The target is a DRBM domain-containing protein from Agaricineae, possibly just one domain of it: MSALTGTNRLNSYLQERGRMSSLSWVESWAGPPHAKTFTCICKIDGKAFGEGQGPKKHIAKDLAADAAWAVLIAAAGGGSS

The starting binder is a nanobody, numbered sequentially along its chain rather than by an antibody scheme: EVQLVESGGGLVQAGGFLRLSCELRGSISLFSVDAWFRQAPGKEREFVAGMNSTPWAPEFVKGRFTISRDNAKSTVYLQMSSLKPEDTAIYFCARIVRFLPAPFGRGDAYWGRGTQVTVSS

Backbone model:
Amino acid sequence: MSALTGTNRLNSYLQERGRMSSLSWVESWAGPPHAKTFTCICKIDGKAFGEGQGPKKHIAKDLAADAAWAVLIAAAGGGSS
Amino acid sequence: EVQLVESGGGLVQAGGFLRLSCELRGSISLFSVDAWFRQAPGKEREFVAGMNSTPWAPEFVKGRFTISRDNAKSTVYLQMSSLKPEDTAIYFCARIVRFLPAPFGRGDAYWGRGTQVTVSS
Repeated sequence: MSALTGTNRLNSYLQERGRMSSLSWVESWAGPPHAKTFTCICKIDGKAFGEGQGPKKHIAKDLAADAAWAVLIAAAGGGSS
Repeated sequence: EVQLVESGGGLVQAGGFLRLSCELRGSISLFSVDAWFRQAPGKEREFVAGMNSTPWAPEFVKGRFTISRDNAKSTVYLQMSSLKPEDTAIYFCARIVRFLPAPFGRGDAYWGRGTQVTVSS
């Protein structure tokens, strides 16, 4: 059962293909303590496939996951288009 | 109808610079990811840079390739520096739409025809 977050959708995509081990994250933040901007990078096989930013870590992570998912779908479909 | 047209490819020496352009002709107003892929002879198409509101790139091109967008010109760029012979490939731009969560449909991508980049040693 997958929630509708970008992170859950990406996880489902990778699980279906046996590729969960390919997934890793780089997280960082900047700004004053009360107004941090989080940046998350979603890596597939050690390559940055997506990035997101937001005021909370989970927002940045979901955006990065959505971006990585889009790249993965395009890469898979590009050979058949 | 939507077209993506790449330009700016060519022959360049190792260590050199090149800027690829991808002009969007037509109209896409949906949430999207702009991306550059490359394909060398005998290899599969490989992701090299992407952008929504912020740019990102895989480690093998990190610091050497920068994607950017000029919405006023409907153009996406790939600035390439410190070029290596292994960067030789056809470079394709793509715009990926329907970035929305599943199951609303599969994401669609529009592709350009590609521009050749050849890096000599």

The site spans a target helix from Leu63 to Ala75, a strand from Lys47 to Gln53, and a stretch near the N-terminus that includes Arg9. At the start, the binder's CDR2 loop lies against the strand, its CDR3 loop lies against the helix, and framework residues reach both. All structures here are modeled, so every effect on binding is a prediction, not a measurement.

## Positions 56 and 58

What happens with threonine in place of Trp56 and glutamate in place of Pro58, both in the binder's CDR2? Predicted affinity falls, and no reliable pose emerges. Trp56 had hydrogen-bonded to the backbone of target Phe49 and covered Phe49, Gly50, Glu51 and Ala67, while Pro58 rested on target Lys47. Losing the broad ring or the rigid proline could be responsible. The starting design remains the current lead.

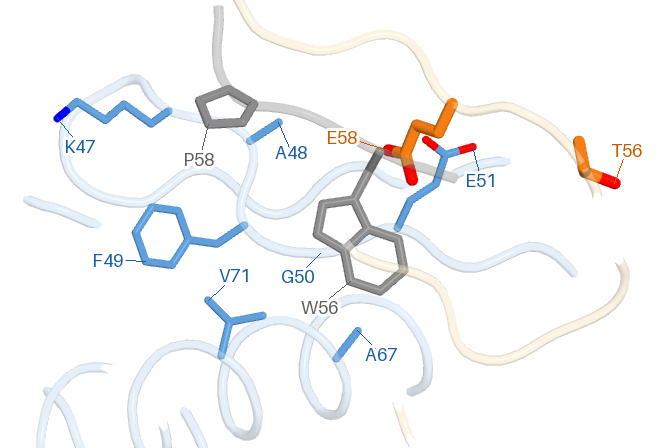
Threonine at 56 and glutamate at 58 overlaid on the earlier pose near target Lys47 to Glu51, with old side chains gray, new ones orange and target residues blue. These views use one predicted model apiece and draw its polar contacts as dashes; the description keeps to bonds found in a majority of the models.

## Positions 56 and 109

How about phenylalanine in place of Trp56, with valine in place of Ala109 in CDR3? This pair is predicted to strengthen binding and becomes the current lead. The pose shifts. Phe56 gives up the hydrogen bond but keeps the packing and adds target Val71. Val109 reaches target Ile73 as well as Ala74, plausibly a fuller fit to this nonpolar helix face. Either mutation might supply the gain.

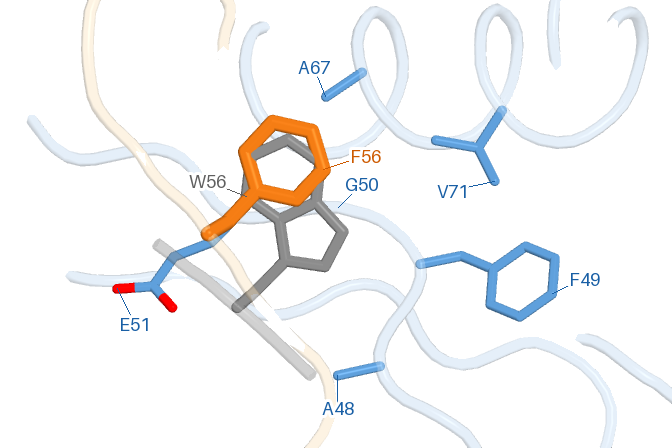
Phenylalanine in place of Trp56, beside target Phe49, Gly50, Glu51, Ala67 and Val71.

## Positions 33 and 98

Does proline in place of Val33 in CDR1, with methionine in place of Arg98 in CDR3, make a difference? Predicted affinity holds steady. Pro33 sits on target Ala70 as valine did, and position 98 trades a glancing touch on target Arg9 for packing on Trp69. Binder Asn52 also meets target Ala67. These added contacts bring no net benefit, and neither mutation is kept.

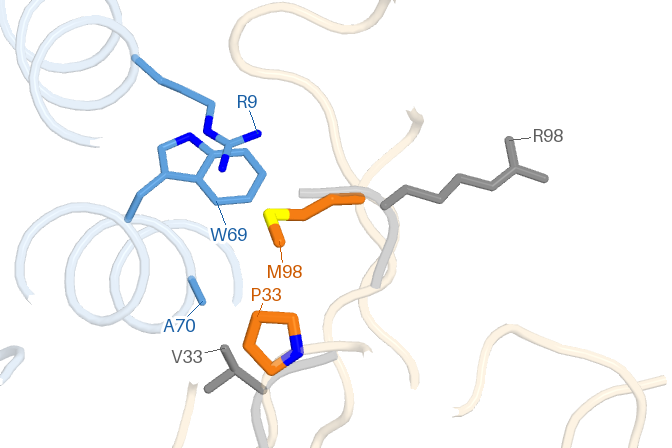
Proline at 33 and methionine at 98, with target Arg9, Trp69 and Ala70.

## Positions 101 and 109

What if CDR3 takes lysine in place of Pro101 and glutamate in place of Val109? The mutant underperforms in silico and is dropped. Position 101 has no lasting target contact either way, but Glu109 only grazes target Ile73 and Ala74, where valine packed. A charge against this nonpolar patch is the likelier cause, though the lysine may contribute.

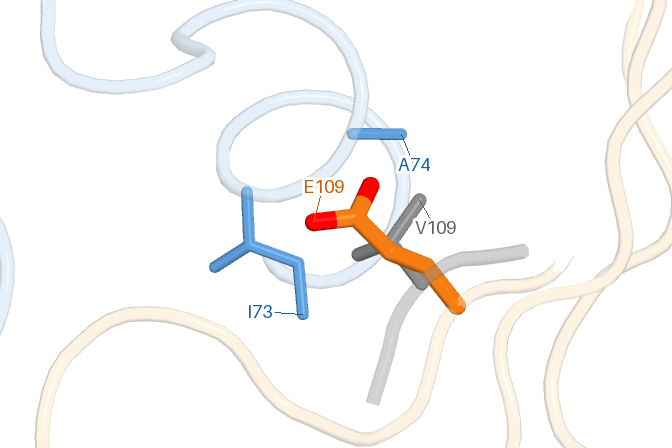
Glutamate in place of Val109, next to target Ile73 and Ala74.

## Positions 99 and 101

And leucine in place of Phe99, with glutamate in place of Pro101? Predicted binding is about the same, so the current lead stays. Neither CDR3 position holds a steady contact before or after; Phe99 has been off the target helix since the pose shifted.

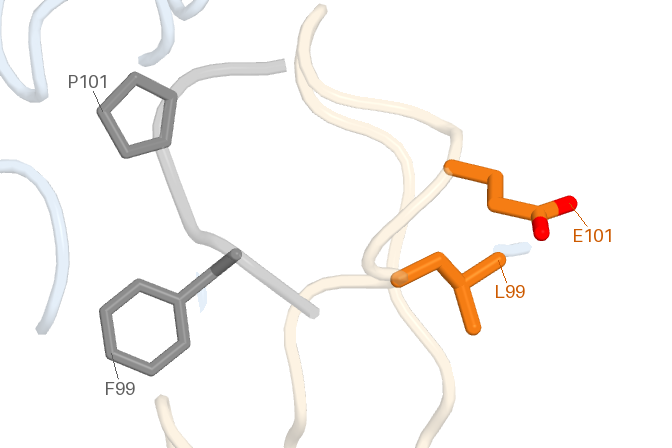
Leucine at 99 and glutamate at 101, with no target residue near enough to draw.

## Position 105

Does serine in place of Gly105 matter? Predicted affinity is essentially unchanged, and glycine stays. Neither residue engages the target consistently, and CDR3 apparently has room for a small side chain here.

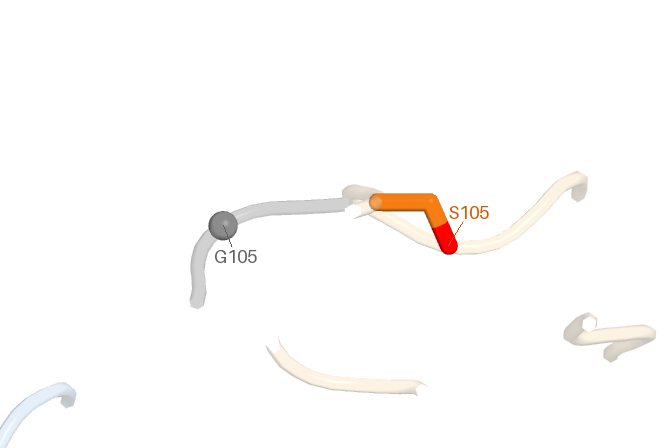
Serine in place of Gly105, with no target residue in range.

## Position 56

What does restoring tryptophan in place of Phe56 do? The mutant ties the current lead in silico. The hydrogen bond to target Phe49 returns and the Val71 contact goes, so either aromatic ring seems to suit the flat surface around target Gly50. Because this mutant differs from the start only by Val109, the earlier gain probably comes from the valine. Phe56 is retained.

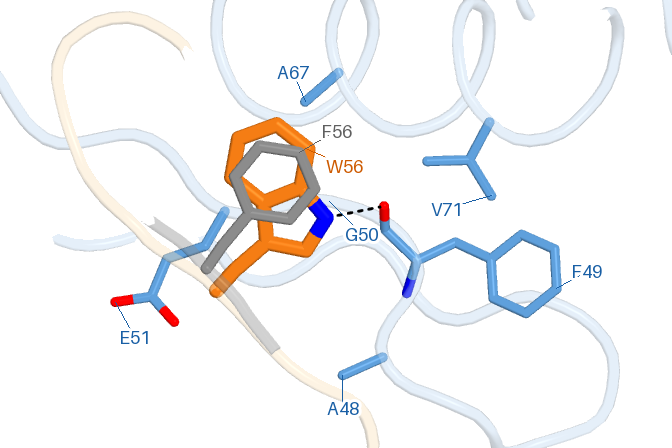
Tryptophan in place of Phe56, over target Phe49, Gly50, Glu51 and Ala67.

## Positions 58 and 99

How does the binder fare with glutamate in place of Pro58 and tryptophan in place of Phe99? The pair is predicted to weaken binding and is discarded, with no dependable pose to inspect. Pro58 only brushed target Ala48, and Phe99 had no steady partner. Both mutants carrying Glu58 have lost ground, which casts suspicion on it without isolating it.

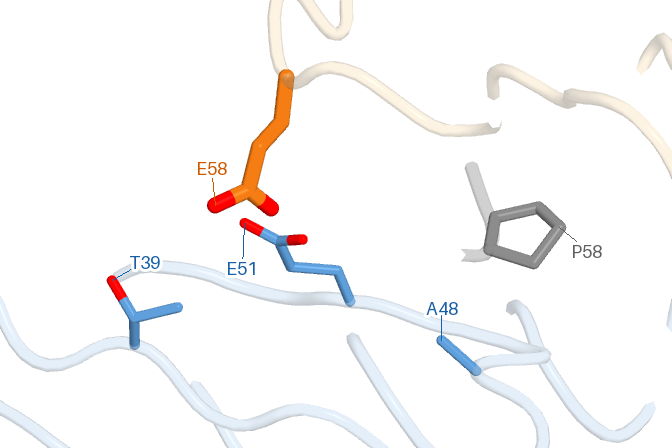
Glutamate in place of Pro58, overlaid on the earlier pose near target Thr39, Ala48 and Glu51.

## Positions 99 and 104

What comes of isoleucine in place of Phe99 and serine in place of Phe104? Predicted affinity stays level, and the pair is not adopted. Ile99 gains packing on target Trp69, while Ser104 loses the phenylalanine's contacts with target Asn8, Arg9 and Ser12. A gain and a loss may be cancelling.

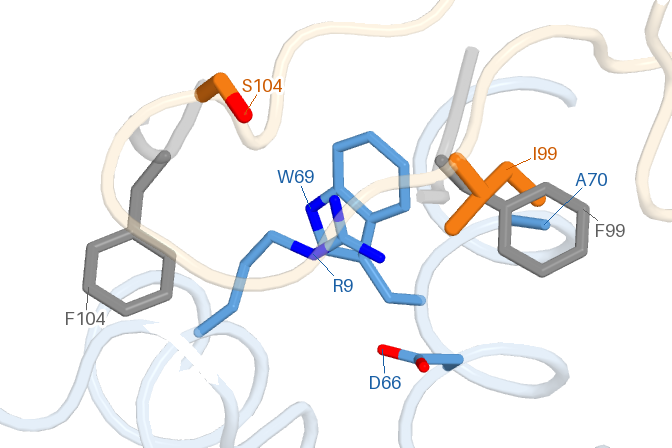
Isoleucine at 99 and serine at 104, with target Arg9, Asp66, Trp69 and Ala70.

## Positions 104 and 107

What about glutamine in place of Phe104 and tryptophan in place of Gly107? The mutant performs much like the current lead in silico and is set aside. In a shifted pose, Trp107 lies on target Trp69 and Ala70, whereas glycine only skimmed Trp69 and Ile73. Gln104 lets go of the target's N-terminal helix, so this may be another even trade.

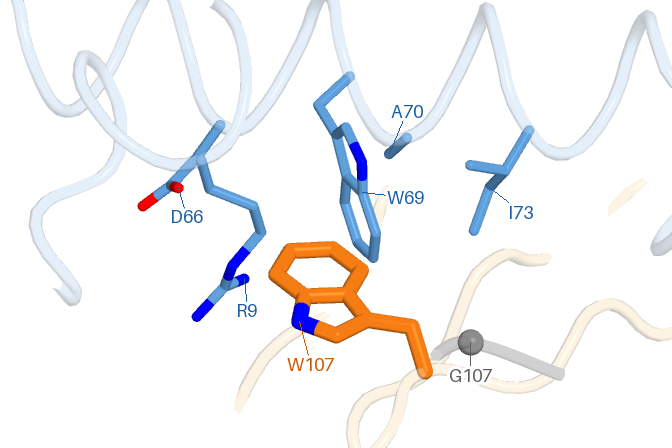
Tryptophan in place of Gly107, near target Trp69, Ala70 and Ile73.

## Position 96

What is the effect of asparagine in place of Ile96, at the base of CDR3? Predicted affinity falls, and the model finds no convincing pose. Isoleucine packed against target Ala70, Ile73 and Ala74, a nonpolar patch offering little to a polar amide. Ile96 stays.

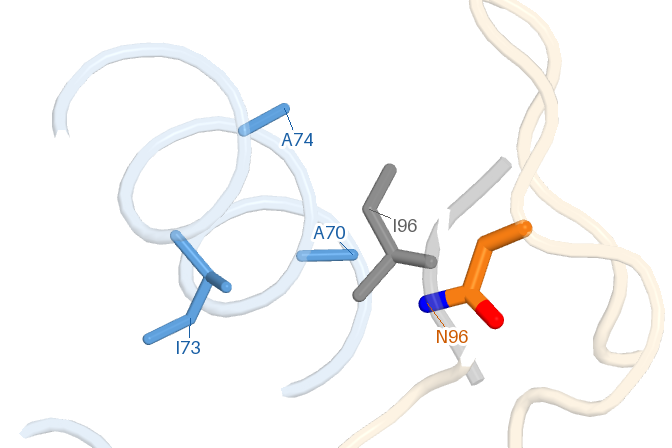
Asparagine in place of Ile96, facing target Ala70, Ile73 and Ala74.

## Position 58

What does leucine in place of Pro58 do alone? It is predicted to weaken binding, leaving the pose uncertain, and is rejected. Proline's faint contact with target Ala48 hardly explains this. Its ring may instead help shape CDR2.

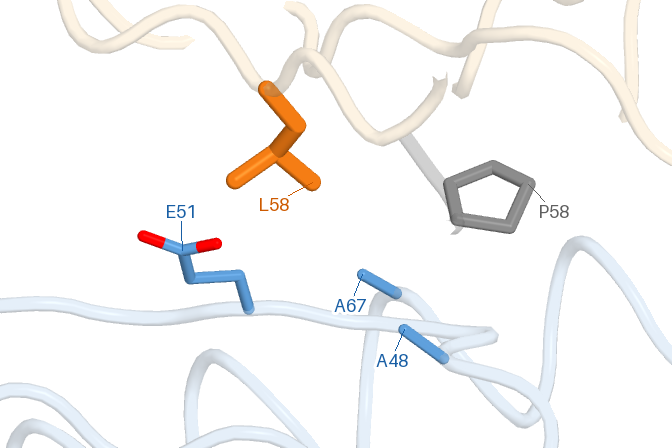
Leucine in place of Pro58, overlaid on the earlier pose near target Ala48, Glu51 and Ala67.

## Position 96 again

How does leucine in place of Ile96 compare? It underperforms in silico, again without a trustworthy pose, so isoleucine remains. Leucine is just as large and similarly nonpolar, but branches farther from the backbone. The fit against target Ala70, Ile73 and Ala74 therefore seems to depend on shape as well as hydrophobicity.

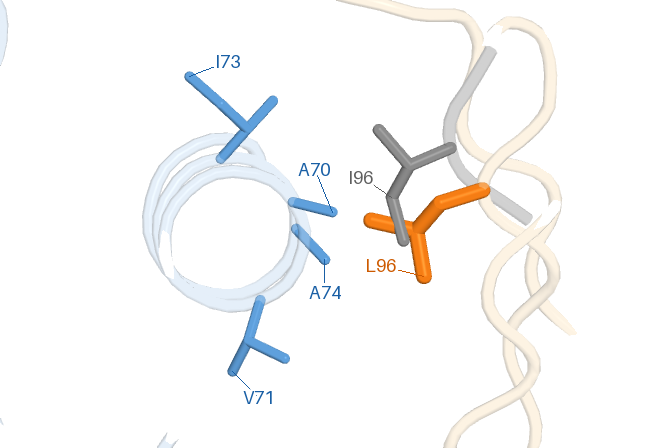
Leucine in place of Ile96, beside target Ala70, Val71, Ile73 and Ala74.

## Positions 58 and 104

What follows from isoleucine in place of Pro58 and glutamine in place of Phe104? Predicted affinity hardly moves, and the current lead stands. The pose shifts: Ile58 settles on target Gly50, binder Phe56 leaves target Phe49, Gly50 and Val71, and Gln104 has no steady partner. Proline is thus replaceable in this pairing, though the interface rearranges.

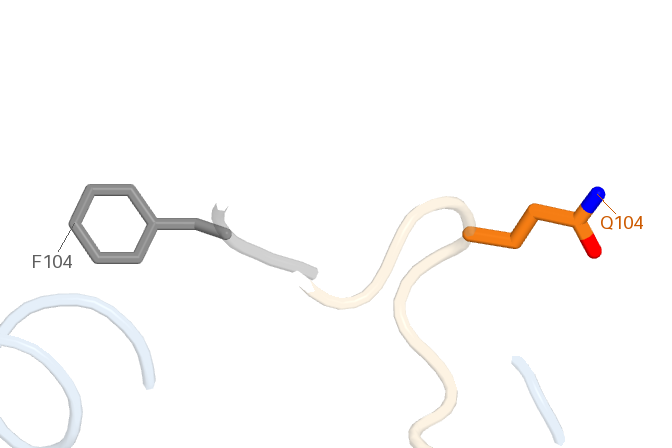
Glutamine in place of Phe104, with no target residue close enough to show.

## Position 100

Does valine in place of Leu100 change anything? Predicted binding is comparable, and leucine is kept. A slight touch on target Arg9 becomes a hydrogen bond from the binder's backbone, but that bond brings no evident advantage.

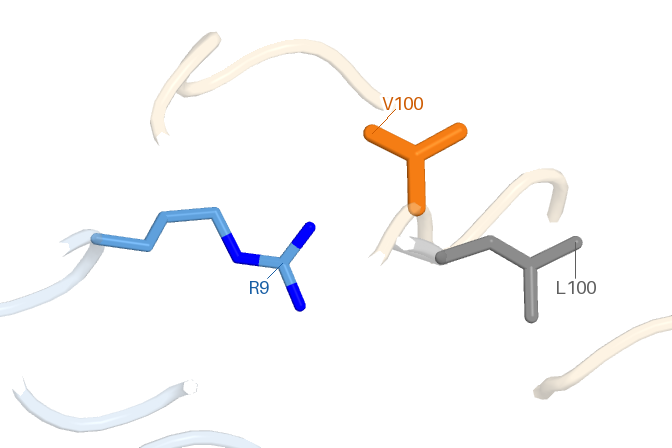
Valine in place of Leu100, beside target Arg9.

## Positions 99 and 100

How about tryptophan in place of Phe99 and isoleucine in place of Leu100? The pair is neutral in silico and is not carried forward. The marginal contact with target Arg9 simply passes from position 100 to 99. Since Trp99 is tolerated here, Glu58 looks more responsible for the predicted loss when those two were combined.

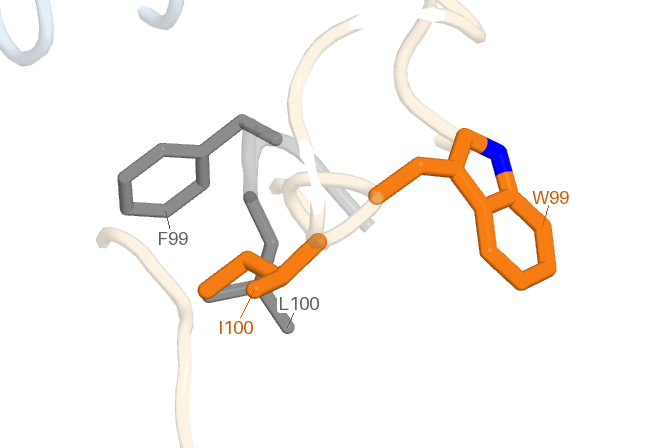
Tryptophan at 99 and isoleucine at 100, with no target residue nearby.

## Position 57

What happens with leucine in place of Ala57 in CDR2? Predicted affinity is much as before, so alanine stays. The larger side chain loses a light touch on target Ala48, while binder Arg98 picks up target Trp69. Extra bulk at 57 apparently finds nothing to fill.

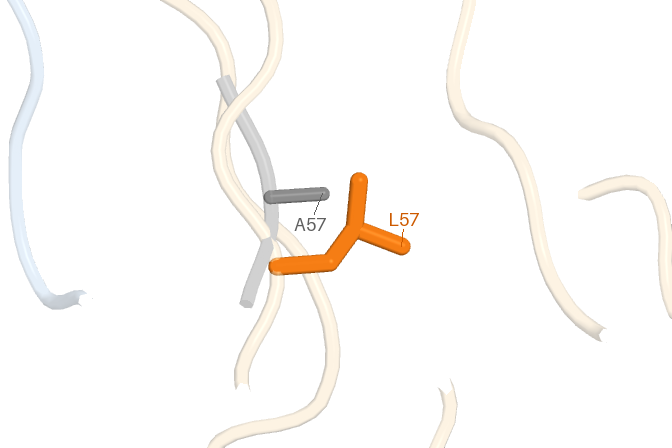
Leucine in place of Ala57, with no target residue in range.

## Position 99

What does isoleucine in place of Phe99 do by itself? Predicted affinity rises, and this mutant becomes the current lead. Neither side chain has a steady target contact, so the contacts do not explain it; isoleucine's branching near the backbone may favor a useful CDR3 shape. The result also suggests that Ser104 masked a benefit when the two were paired.

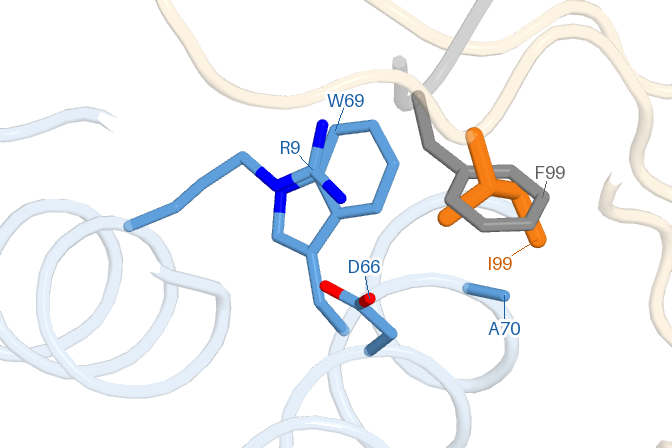
Isoleucine in place of Phe99, near target Arg9, Asp66, Trp69 and Ala70.

## Position 103

What about serine in place of Pro103? The mutant outperforms the current lead in silico and replaces it. Serine loses proline's contact with target Leu4, but the backbone of binder Ile99 now hydrogen-bonds to target Arg9, and binder Pro101 packs against target Thr5 and Arg9. Removing a rigid proline may let the neighboring residues settle onto the target.

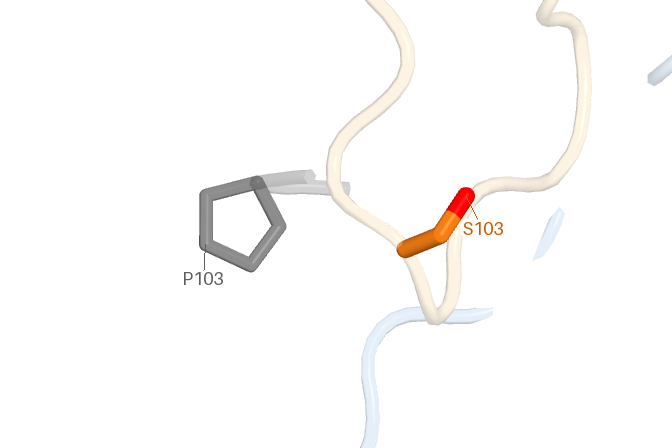
Serine in place of Pro103, with no target residue near enough to draw.

The best design overall carries Phe56, Ile99, Ser103 and Val109: EVQLVESGGGLVQAGGFLRLSCELRGSISLFSVDAWFRQAPGKEREFVAGMNSTPFAPEFVKGRFTISRDNAKSTVYLQMSSLKPEDTAIYFCARIVRILPASFGRGDVYWGRGTQVTVSS

It is predicted to bind far better than the starting design, although its modeled interface is only moderately confident.

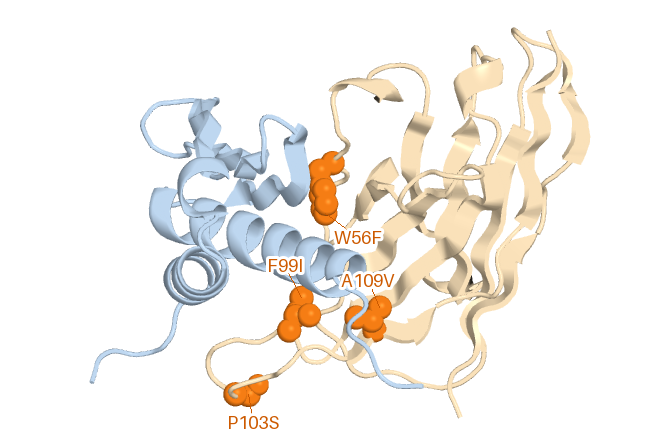
The final complex, with the target pale blue, the binder pale orange and the side chains that differ from the start as orange spheres.

The predictions favor compact, branched nonpolar side chains against the target helix at Ala70, Ile73 and Ala74: isoleucine at binder position 96 and valine at 109, flanked by framework Phe37 and Trp111. Over the target strand from Phe49 to Glu51, they favor an aromatic ring at binder position 56, either phenylalanine or tryptophan, with proline the safest choice at 58. In CDR3 they favor Ile99 and Ser103, in a loop that offers backbone hydrogen bonds to target Arg9 from positions 99 and 105, lays Ile99 on target Trp69, and rests Pro101 against target Leu4, Thr5, Arg9 and Asp66.

They disfavor asparagine or even leucine at 96, and leucine at 58. Glutamate at 58 or 109 and threonine at 56 are also suspect, though each appears only alongside another mutation. An added contact alone is no assurance of higher predicted affinity.